The target was the Hpt protein from Halorhodospira.

Target sequence: MSDRPVIDLEELLDNIGRDEQLADMLLERIQQDLPVRLATLRDALDRGDPEAAHQVSHPIKGALASVRAVEARECARNLDDAARTGDLATARACLPGLEQAAERLEAAIKARRARTS

Starting nanobody, numbered sequentially along the chain: QLQLQESGPGLVKPSETLSLTCTVSGGSSFSPLYILSWIRQPPGKGLEWIGHIVGHRHPKYNPSLENRVTISVDTSKNQFSLKLSSVTAADTAVYYCAREDILKWLPDDPDYRGQGTLVTVSS

Folding the sequences together gives this model.
């Protein structure tokens, strides 16, 4: 198993002038918004609507890339690719992995806040 | 409604400094979570990225221009500015300001670009 970080924080910081306050604001925005967006994504997949799923998963992929959330970004990319092409079975199969990666991301954000407070 | 409007002199003499201001109006937050950019289009050519500023204080510039460019923010006036020094005729272009959400979260909060302002460098 790789020891790669949940968030590539050095890459994130390098892209925003090493501004730790801005990084924390971006991570807080992910923490607040991602759970609601995942619930919307789950609902779209449950009702068999791959276009609706893509409309939700595409911004999720972009935001996770912006904060350098390594595992979660890859999971979101795989789900988004399947949804974009209408492959509902594959998109549904990707969702548990994305949800698990999001839980690890949440834990990493909380751990960072505890260390920097 | 969110609007971006470029303002500044339309004619600049060679060797002087081109100075433009972008005013952001319409009630959107002037939040540090947006990327604020300047772009130009010389006559008959494609769009050229000049630079941007992130978090109101982290500028990044096109390497071909970086020795002559400053982008700055005045949060009290909801404005950001471009200064391009030592201009020549090659700097004649339509100049645009733009804003983009860093996270690209909100599909219904579109990236915004101003209508553009022509700056001519001429004796």
């Amino acid at each position: 198993m790789s020891d790669r970080p949940v968030i590539d924080l050095e890459e994130l910081l390098d892209n925003i002038g090493r501004d730790e306050q801005l990084a924390d604001m971006l991570l807080e925005r992910i923490q607040q918004d991602l759970p609601v967006r995942l619930a919307t994504l789950r609902d779209a997949l449950d009702r068999g609507d791959p276009e609706a799923a893509h409309q939700v998963s595409h911004p999720i992929k972009g935001a996770l890339a912006s904060v350098r959330a390594v595992e979660a970004r890859e999971c979101a990319r795989n789900l988004d690719d399947a949804a974009r092409t209408g492959d509902l079975a594959t998109a549904r199969a990707c969702l548990p992995g994305l949800e698990q990666a999001a839980e690890r991301l949440e834990a990493a954000i909380k751990a960072r806040r505890a260390r920097t407070s | 409604q969110l609007q971006l409007q470029e303002s500044g002199p339309g004619l600049v003499k060679p060797s002087e400094t081109l100075s433009l201001t972008c005013t952001v109006s319409g009630g959107s937050s002037f939040s540090p979570l947006y990327i604020l950019s300047w772009i130009r289009q010389p006559p008959g050519k494609g769009l050229e990225w000049i630079g941007h500023i992130v978090g109101h204080r982290h500028p990044k510039y096109n390497p071909s221009l970086e020795n002559r460019v400053t982008i700055s923010v005045d949060t009290s006036k909801n404005q950001f500015s471009l200064k391009l020094s030592s201009v020549t005729a090659a700097d004649t272009a339509v100049y645009y300001c733009a804003r983009e959400d860093i996270l690209k979260w909100l599909p219904d909060d579109p990236d915004y670009r101003g209508q553009g302002t022509l700056v001519t460098v001429s004796s």

All structures and binding effects described here were predicted by computer, not measured.

## Round 1

The binder received V to G at position 54 in CDR2 and L to N at position 106 in CDR3. V54 had grazed target I16 and L22, while L106 had no stable contact.

The calculation disfavored the pair, and the starting design remained the parent sequence. The variant could not be placed reliably on the target, perhaps because glycine removed a small hydrophobic contact or loosened the loop.

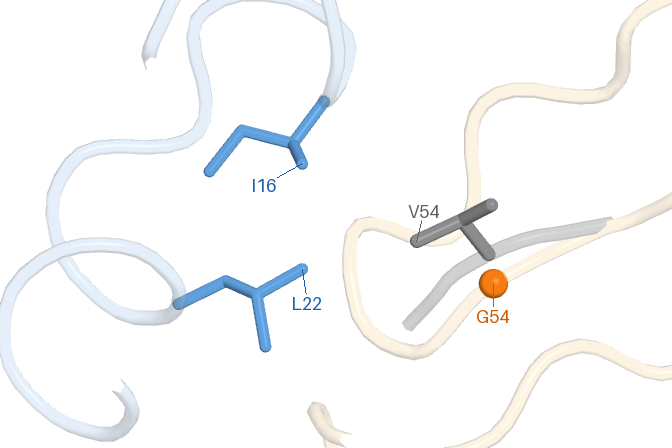
V to G at position 54, overlaid on the parent's pose near target I16 and L22, with the old side chain gray, the new residue orange and target residues blue. Dashes in these pictures mark polar contacts in a single prediction; the text follows the consensus of the predictions, so the two can differ.

## Round 2

Three mutations came together: V to I at position 54, H to F at position 58 and K to Y at position 104. V54 had brushed target I16 and L22, and K104 target P59. Binder H58 had rested against target I16, G17 and D19, hydrogen bonding to D19.

The predicted effect was positive, and all three entered the parent sequence. I54 remained peripheral, and F58 kept target I16 and G17 but lost the hydrogen bond. Y104 lay against target R29, D33, R37 and A63 and hydrogen bonded to D33, partly taking over from binder W105. Tyrosine's ring and hydroxyl plausibly suited this partly charged surface, although its contribution was not isolated.

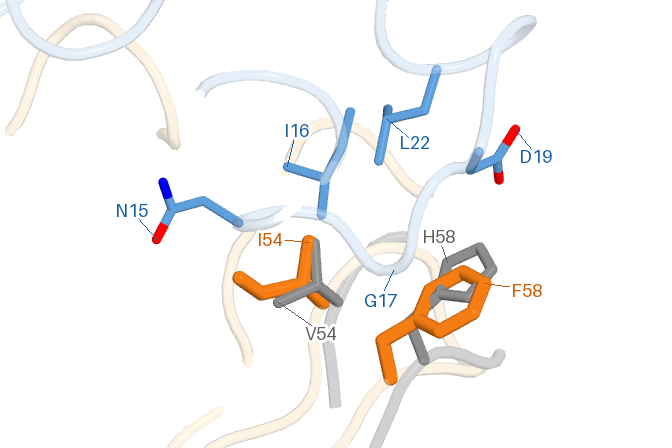
H to F at position 58 and V to I at position 54, with target N15, I16, G17, D19 and L22.

## Round 3

This round combined P to R at position 32 in CDR1, I to V at position 102 and Y to S at position 104. P32 had skimmed target L22 and M25, I102 had contacted target L26 and bonded through its backbone to S66, and Y104 had occupied its new site around target D33.

The calculation strongly disfavored the set, which was dropped. No dependable binding geometry emerged. Serine was probably too short to replace the tyrosine ring.

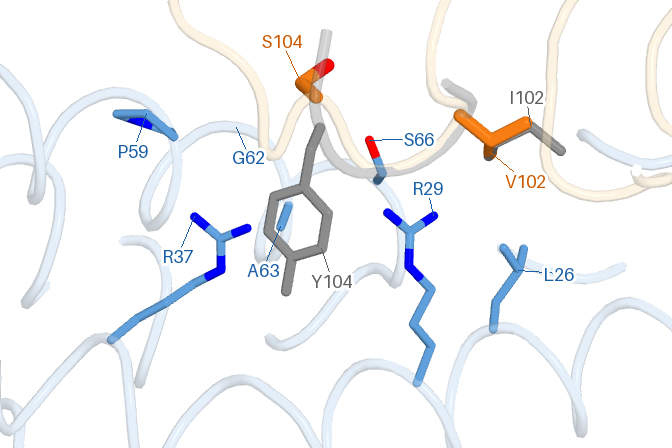
Y to S at position 104 and I to V at position 102, near target L26, R29, R37 and S66.

## Round 4

CDR3 received D to K at position 101 and I to M at position 102. D101 had formed a salt bridge with target R29, and I102 had engaged target L26 and S66.

The predicted effect was strongly negative, and the parent sequence stood. The complex could not be modelled with confidence. Lysine may have been repelled by target R29, though methionine could also have contributed.

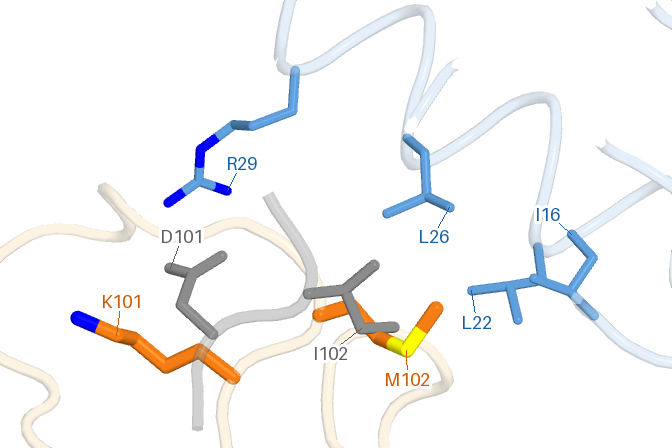
I to M at position 102 and D to K at position 101, with target I16, L22, L26 and R29.

## Round 5

P to R at position 32 and I to V at position 102 returned, with Y104 left in place. P32 had lightly touched target L22 and M25, and I102 had met target L26 and S66.

The pair was disfavored and discarded, but fared less badly than round 3, implicating the serine in that larger loss. R32 formed a salt bridge with target D19 and a hydrogen bond to Q21. V102 still touched target L26, but the backbone bond to S66 passed to binder L103, and Y104 lost its packing against target D33. Poorer CDR3 packing may have outweighed the new polar contacts.

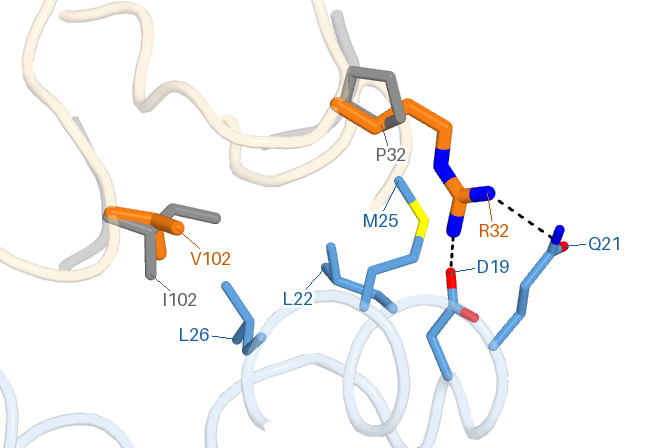
P to R at position 32 and I to V at position 102, with target D19, Q21, L22, M25 and L26.

## Round 6

Next came I to L at position 102 and L to D at position 106. I102 had contacted target L26 and S66, whereas L106 had no regular partner.

The calculation favored this variant, making it the parent sequence. L102 reached target I16 and L22 as well as L26, D106 hydrogen bonded to target H58, and binder L103 gained a backbone bond to target S66. Leucine branches farther from the backbone than isoleucine and may have filled the hydrophobic patch better, but either mutation could have helped.

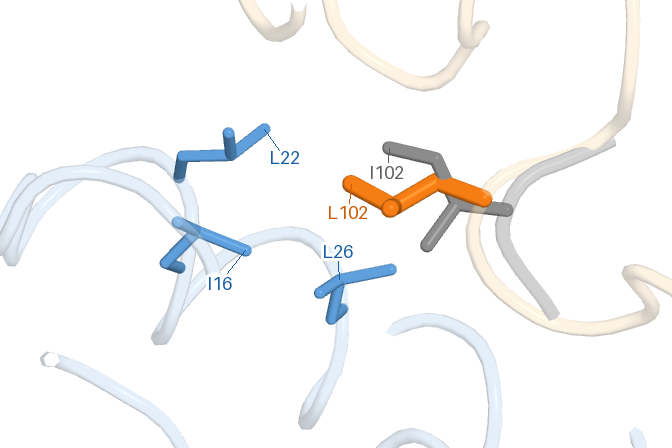
I to L at position 102, with target I16, L22 and L26.

## Round 7

The mutations were F to V at position 58 and Y to N at position 104. F58 had lain against target G17 and D19. Y104 had covered target R29, R37, P59 and A63, hydrogen bonding to D33 and R37.

With a strongly negative predicted effect, neither was kept. No reliable pose was found, possibly because two broad aromatic surfaces were lost at once.

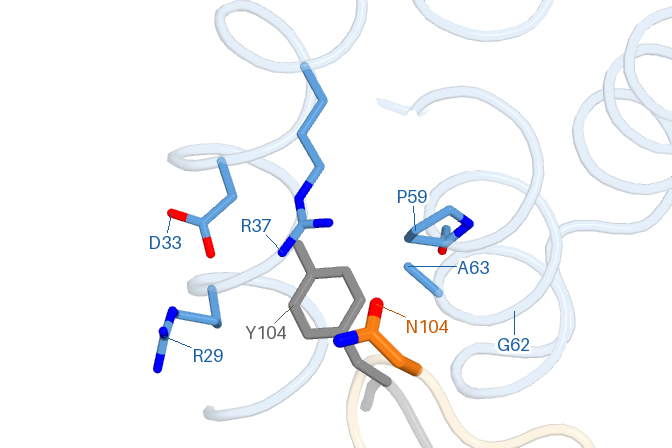
Y to N at position 104, near target R29, D33, R37 and P59.

## Round 8

L to R at position 33 was paired with G to D at position 55. Binder L33 had sat against target M25 and L26, and G55 had just reached target L22.

The calculation strongly disfavored the pair, leaving the parent sequence unchanged. The binder's placement was uncertain, but putting charges against hydrophobic side chains was a likely cost.

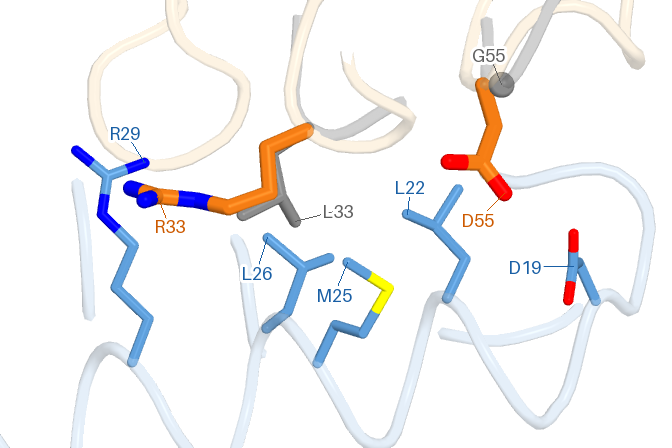
L to R at position 33 and G to D at position 55, overlaid on the parent's pose near target L22, M25 and L26.

## Round 9

This variant carried G to A at position 55 and Y to G at position 104. G55 had grazed target L22, while Y104 had bonded to target D33 and R37.

The predicted effect was strongly negative, and the variant was set aside. A55 still only grazed target L22, and G104 made faint contact with target G62, A63 and S66. Binder L33 gained target R29, which apparently could not offset the missing tyrosine.

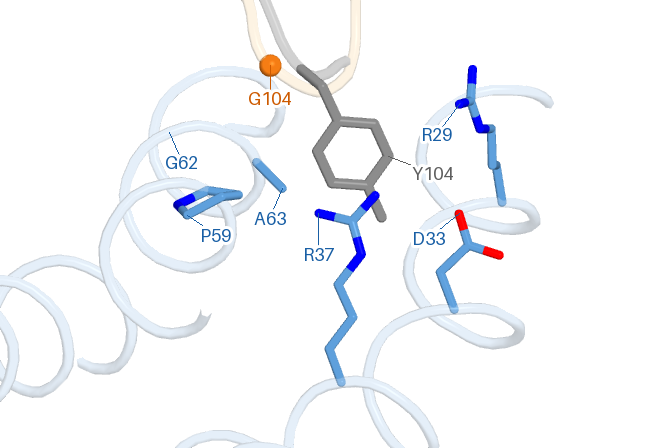
Y to G at position 104, near target R29, D33, R37 and A63.

## Round 10

P to K at position 32 accompanied P to G at position 107. P32 had rested on target M25, and P107 had no lasting contact.

The calculation favored the pair, and both joined the parent sequence. K32 formed a salt bridge with target D19, while G107 still had no steady partner. Charge pairing may have helped, but a similar bridge had not sufficed in round 5, and added CDR3 flexibility could also have mattered.

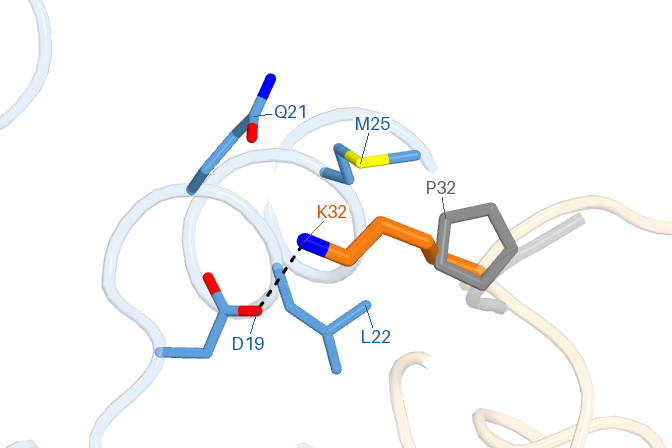
P to K at position 32, with target D19, Q21, L22 and M25.

## Round 11

CDR3 received L to V at position 102 and Y to G at position 104. L102 had covered target I16, L22 and L26, and Y104 the surface around target R37.

Strongly disfavored by the calculation, the pair was dropped. It gave no trustworthy pose, probably because the smaller residues left both patches underfilled.

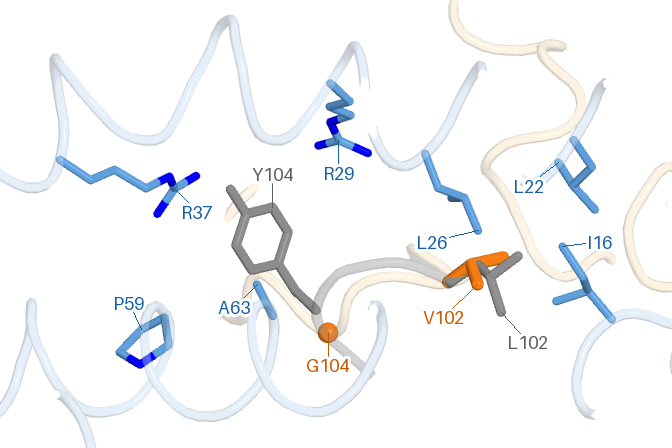
Y to G at position 104 and L to V at position 102, near target I16, L22, L26 and R37.

## Round 12

The mutations were L to F at position 33, F to L at position 58 and W to H at position 105. L33 had contacted target M25 and L26, and F58 target N15, I16 and G17. W105 by now only brushed target S66.

The predicted effect was strongly negative, so none was retained. F33 added target R29 and H105 hydrogen bonded to target S66, but L58 had no stable contact. Binder K32 and I54 also lost target D19 and I16, respectively, suggesting that this side of the interface had loosened.

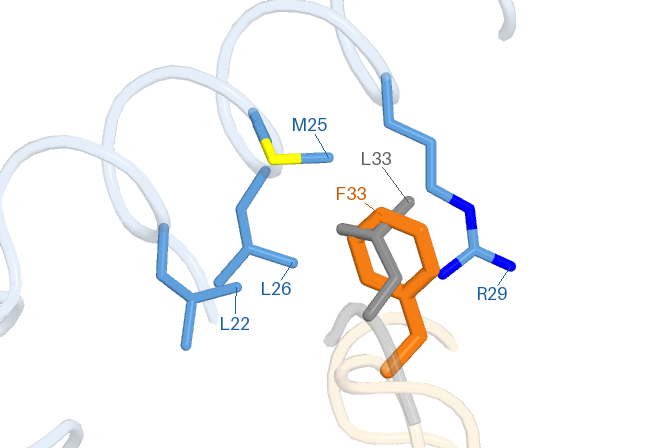
L to F at position 33, with target L22, M25, L26 and R29.

## Round 13

K to R at position 32 came with Y to L at position 104. K32 had paired with target D19, and Y104 had hydrogen bonded to target D33 and R37.

The calculation strongly disfavored this variant, and the parent sequence stood. R32 kept the salt bridge, but L104 contacted only target G62. Binder W105 settled onto target I30 and D33, and L103 traded packing against target A63 for a backbone bond. Hydrophobicity alone seemed insufficient at position 104.

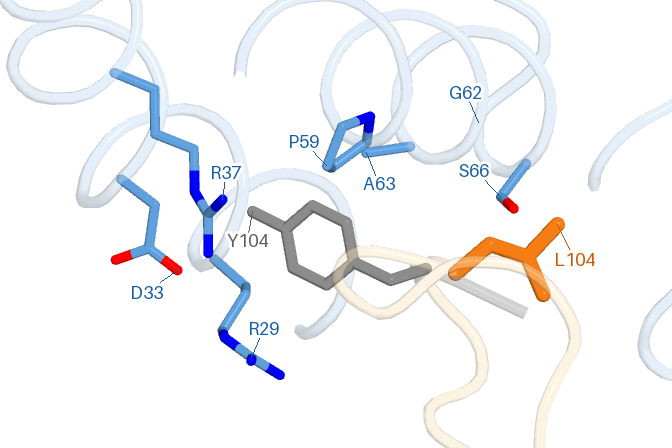
Y to L at position 104, near target D33, R37, G62 and A63.

## Round 14

This round tested L to P at position 102 and L to F at position 103. L102 had touched target I16, L22 and L26. L103 had nestled among target L26, R29, I30 and A63, its backbone bonded to S66.

The predicted effect was strongly negative, and both were discarded. No convincing complex was obtained. Proline may have distorted the backbone, and phenylalanine may have crowded a site that fitted leucine.

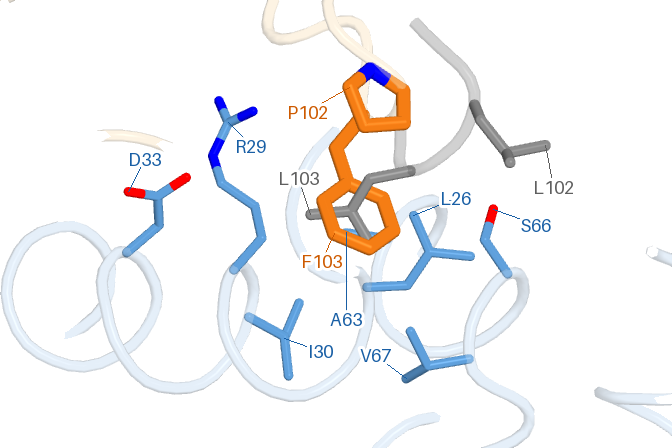
L to F at position 103 and L to P at position 102, near target L26, I30, A63 and S66.

## Round 15

L to Y at position 33 was combined with F to Y at position 58. L33 had leaned on target M25 and L26, and F58 on target N15, I16 and G17.

The pair was strongly disfavored and not carried forward. Without a reliable pose, contacts could not explain the result, though burying an unpaired hydroxyl at either site could have been costly.

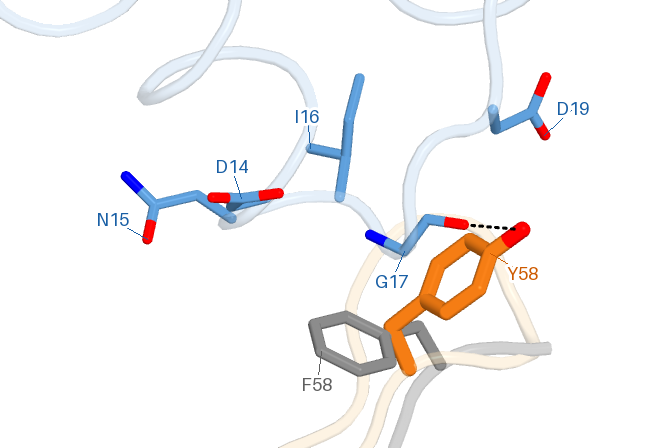
F to Y at position 58, near target N15, I16 and G17.

## Round 16

CDR3 received L to W at position 103 and Y to K at position 104. The old residues had shared target R29 and A63, with L103 also reaching target I30 and Y104 target R37.

The calculation strongly disfavored the combination, which was dropped. The binding geometry was unresolved. Tryptophan was possibly too bulky, and lysine would have brought positive charge near two target arginines.

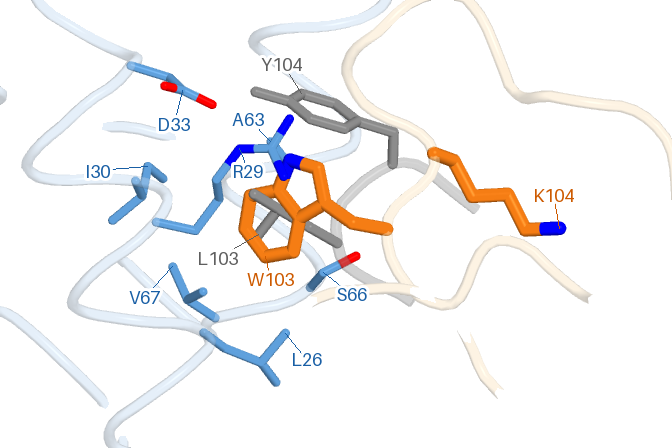
L to W at position 103 and Y to K at position 104, near target L26, R29, I30 and D33.

## Round 17

S to V at position 31 was paired with D to Y at position 106. S31 had only skimmed target M25, and D106 target H58.

The predicted effect was strongly negative, and the parent sequence was retained. The variant could not be positioned confidently, and such light original contacts did not explain so large a loss.

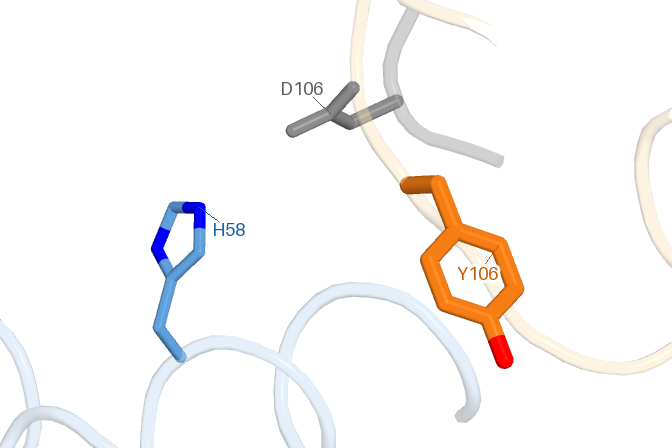
D to Y at position 106, overlaid on the parent's pose beside target H58.

## Round 18

K to R at position 32 was combined with Y to K at position 104. K32 had bridged to target D19, and Y104 had engaged target R29, D33, R37, P59 and A63.

The calculation disfavored the pair, and it was not kept. R32 preserved the bridge, while K104 merely brushed target P59 and S66. Binder W105 gained target I30, D33 and R37, perhaps explaining why lysine cost less than leucine had in round 13.

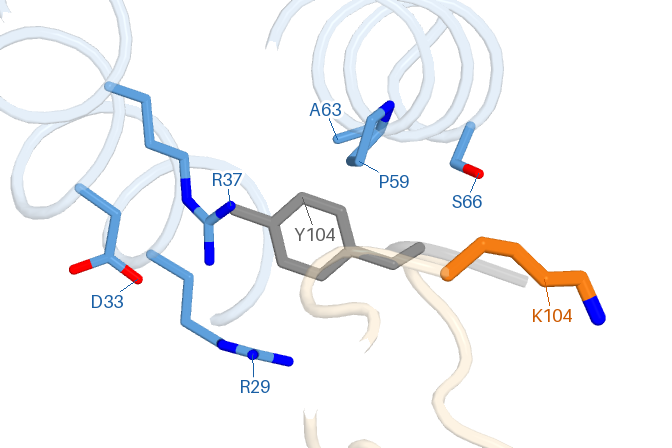
Y to K at position 104, near target D33, R37, P59 and S66.

## What the predictions favored

The best design arose in round 10 and was strongly favored over the start, with moderate confidence in its predicted interface. It carried K32, I54, F58, L102, Y104, D106 and G107.

Final sequence: QLQLQESGPGLVKPSETLSLTCTVSGGSSFSKLYILSWIRQPPGKGLEWIGHIIGHRFPKYNPSLENRVTISVDTSKNQFSLKLSSVTAADTAVYYCAREDLLYWDGDDPDYRGQGTLVTVSS

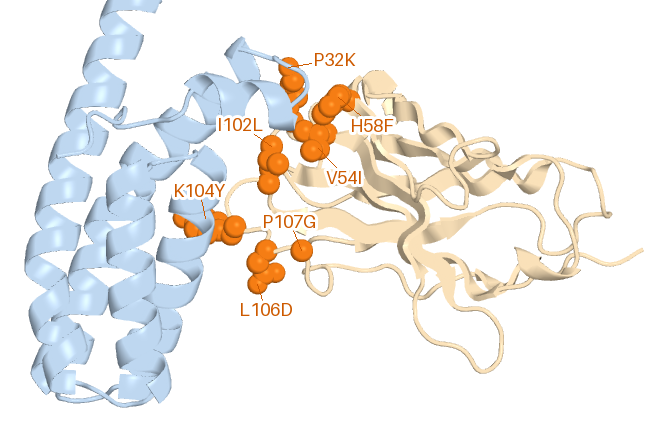
The final complex, with the target pale blue, the binder pale orange and side chains that differ from the start as orange spheres.

The predictions favored a CDR3 with leucines at positions 102 and 103, covering target I16, L22, L26, I30 and A63. Beside them, binder D101 paired with target R29, and Y104 supplied both a ring for packing and hydrogen bonds to target D33 and R37. Around this core, the favored binder placed L33 on target M25 and L26, I54 and F58 near target I16, and a positive residue at position 32 opposite target D19.

Every variant that replaced Y104 was disfavored. So were those with reversed charge at binder position 101, valine, methionine or proline at 102, aromatics at 103, charged or aromatic residues at 33, or smaller residues or tyrosine in place of F58. Because mutations always came in groups, most of these preferences remained inferences, with tyrosine at position 104 the best supported.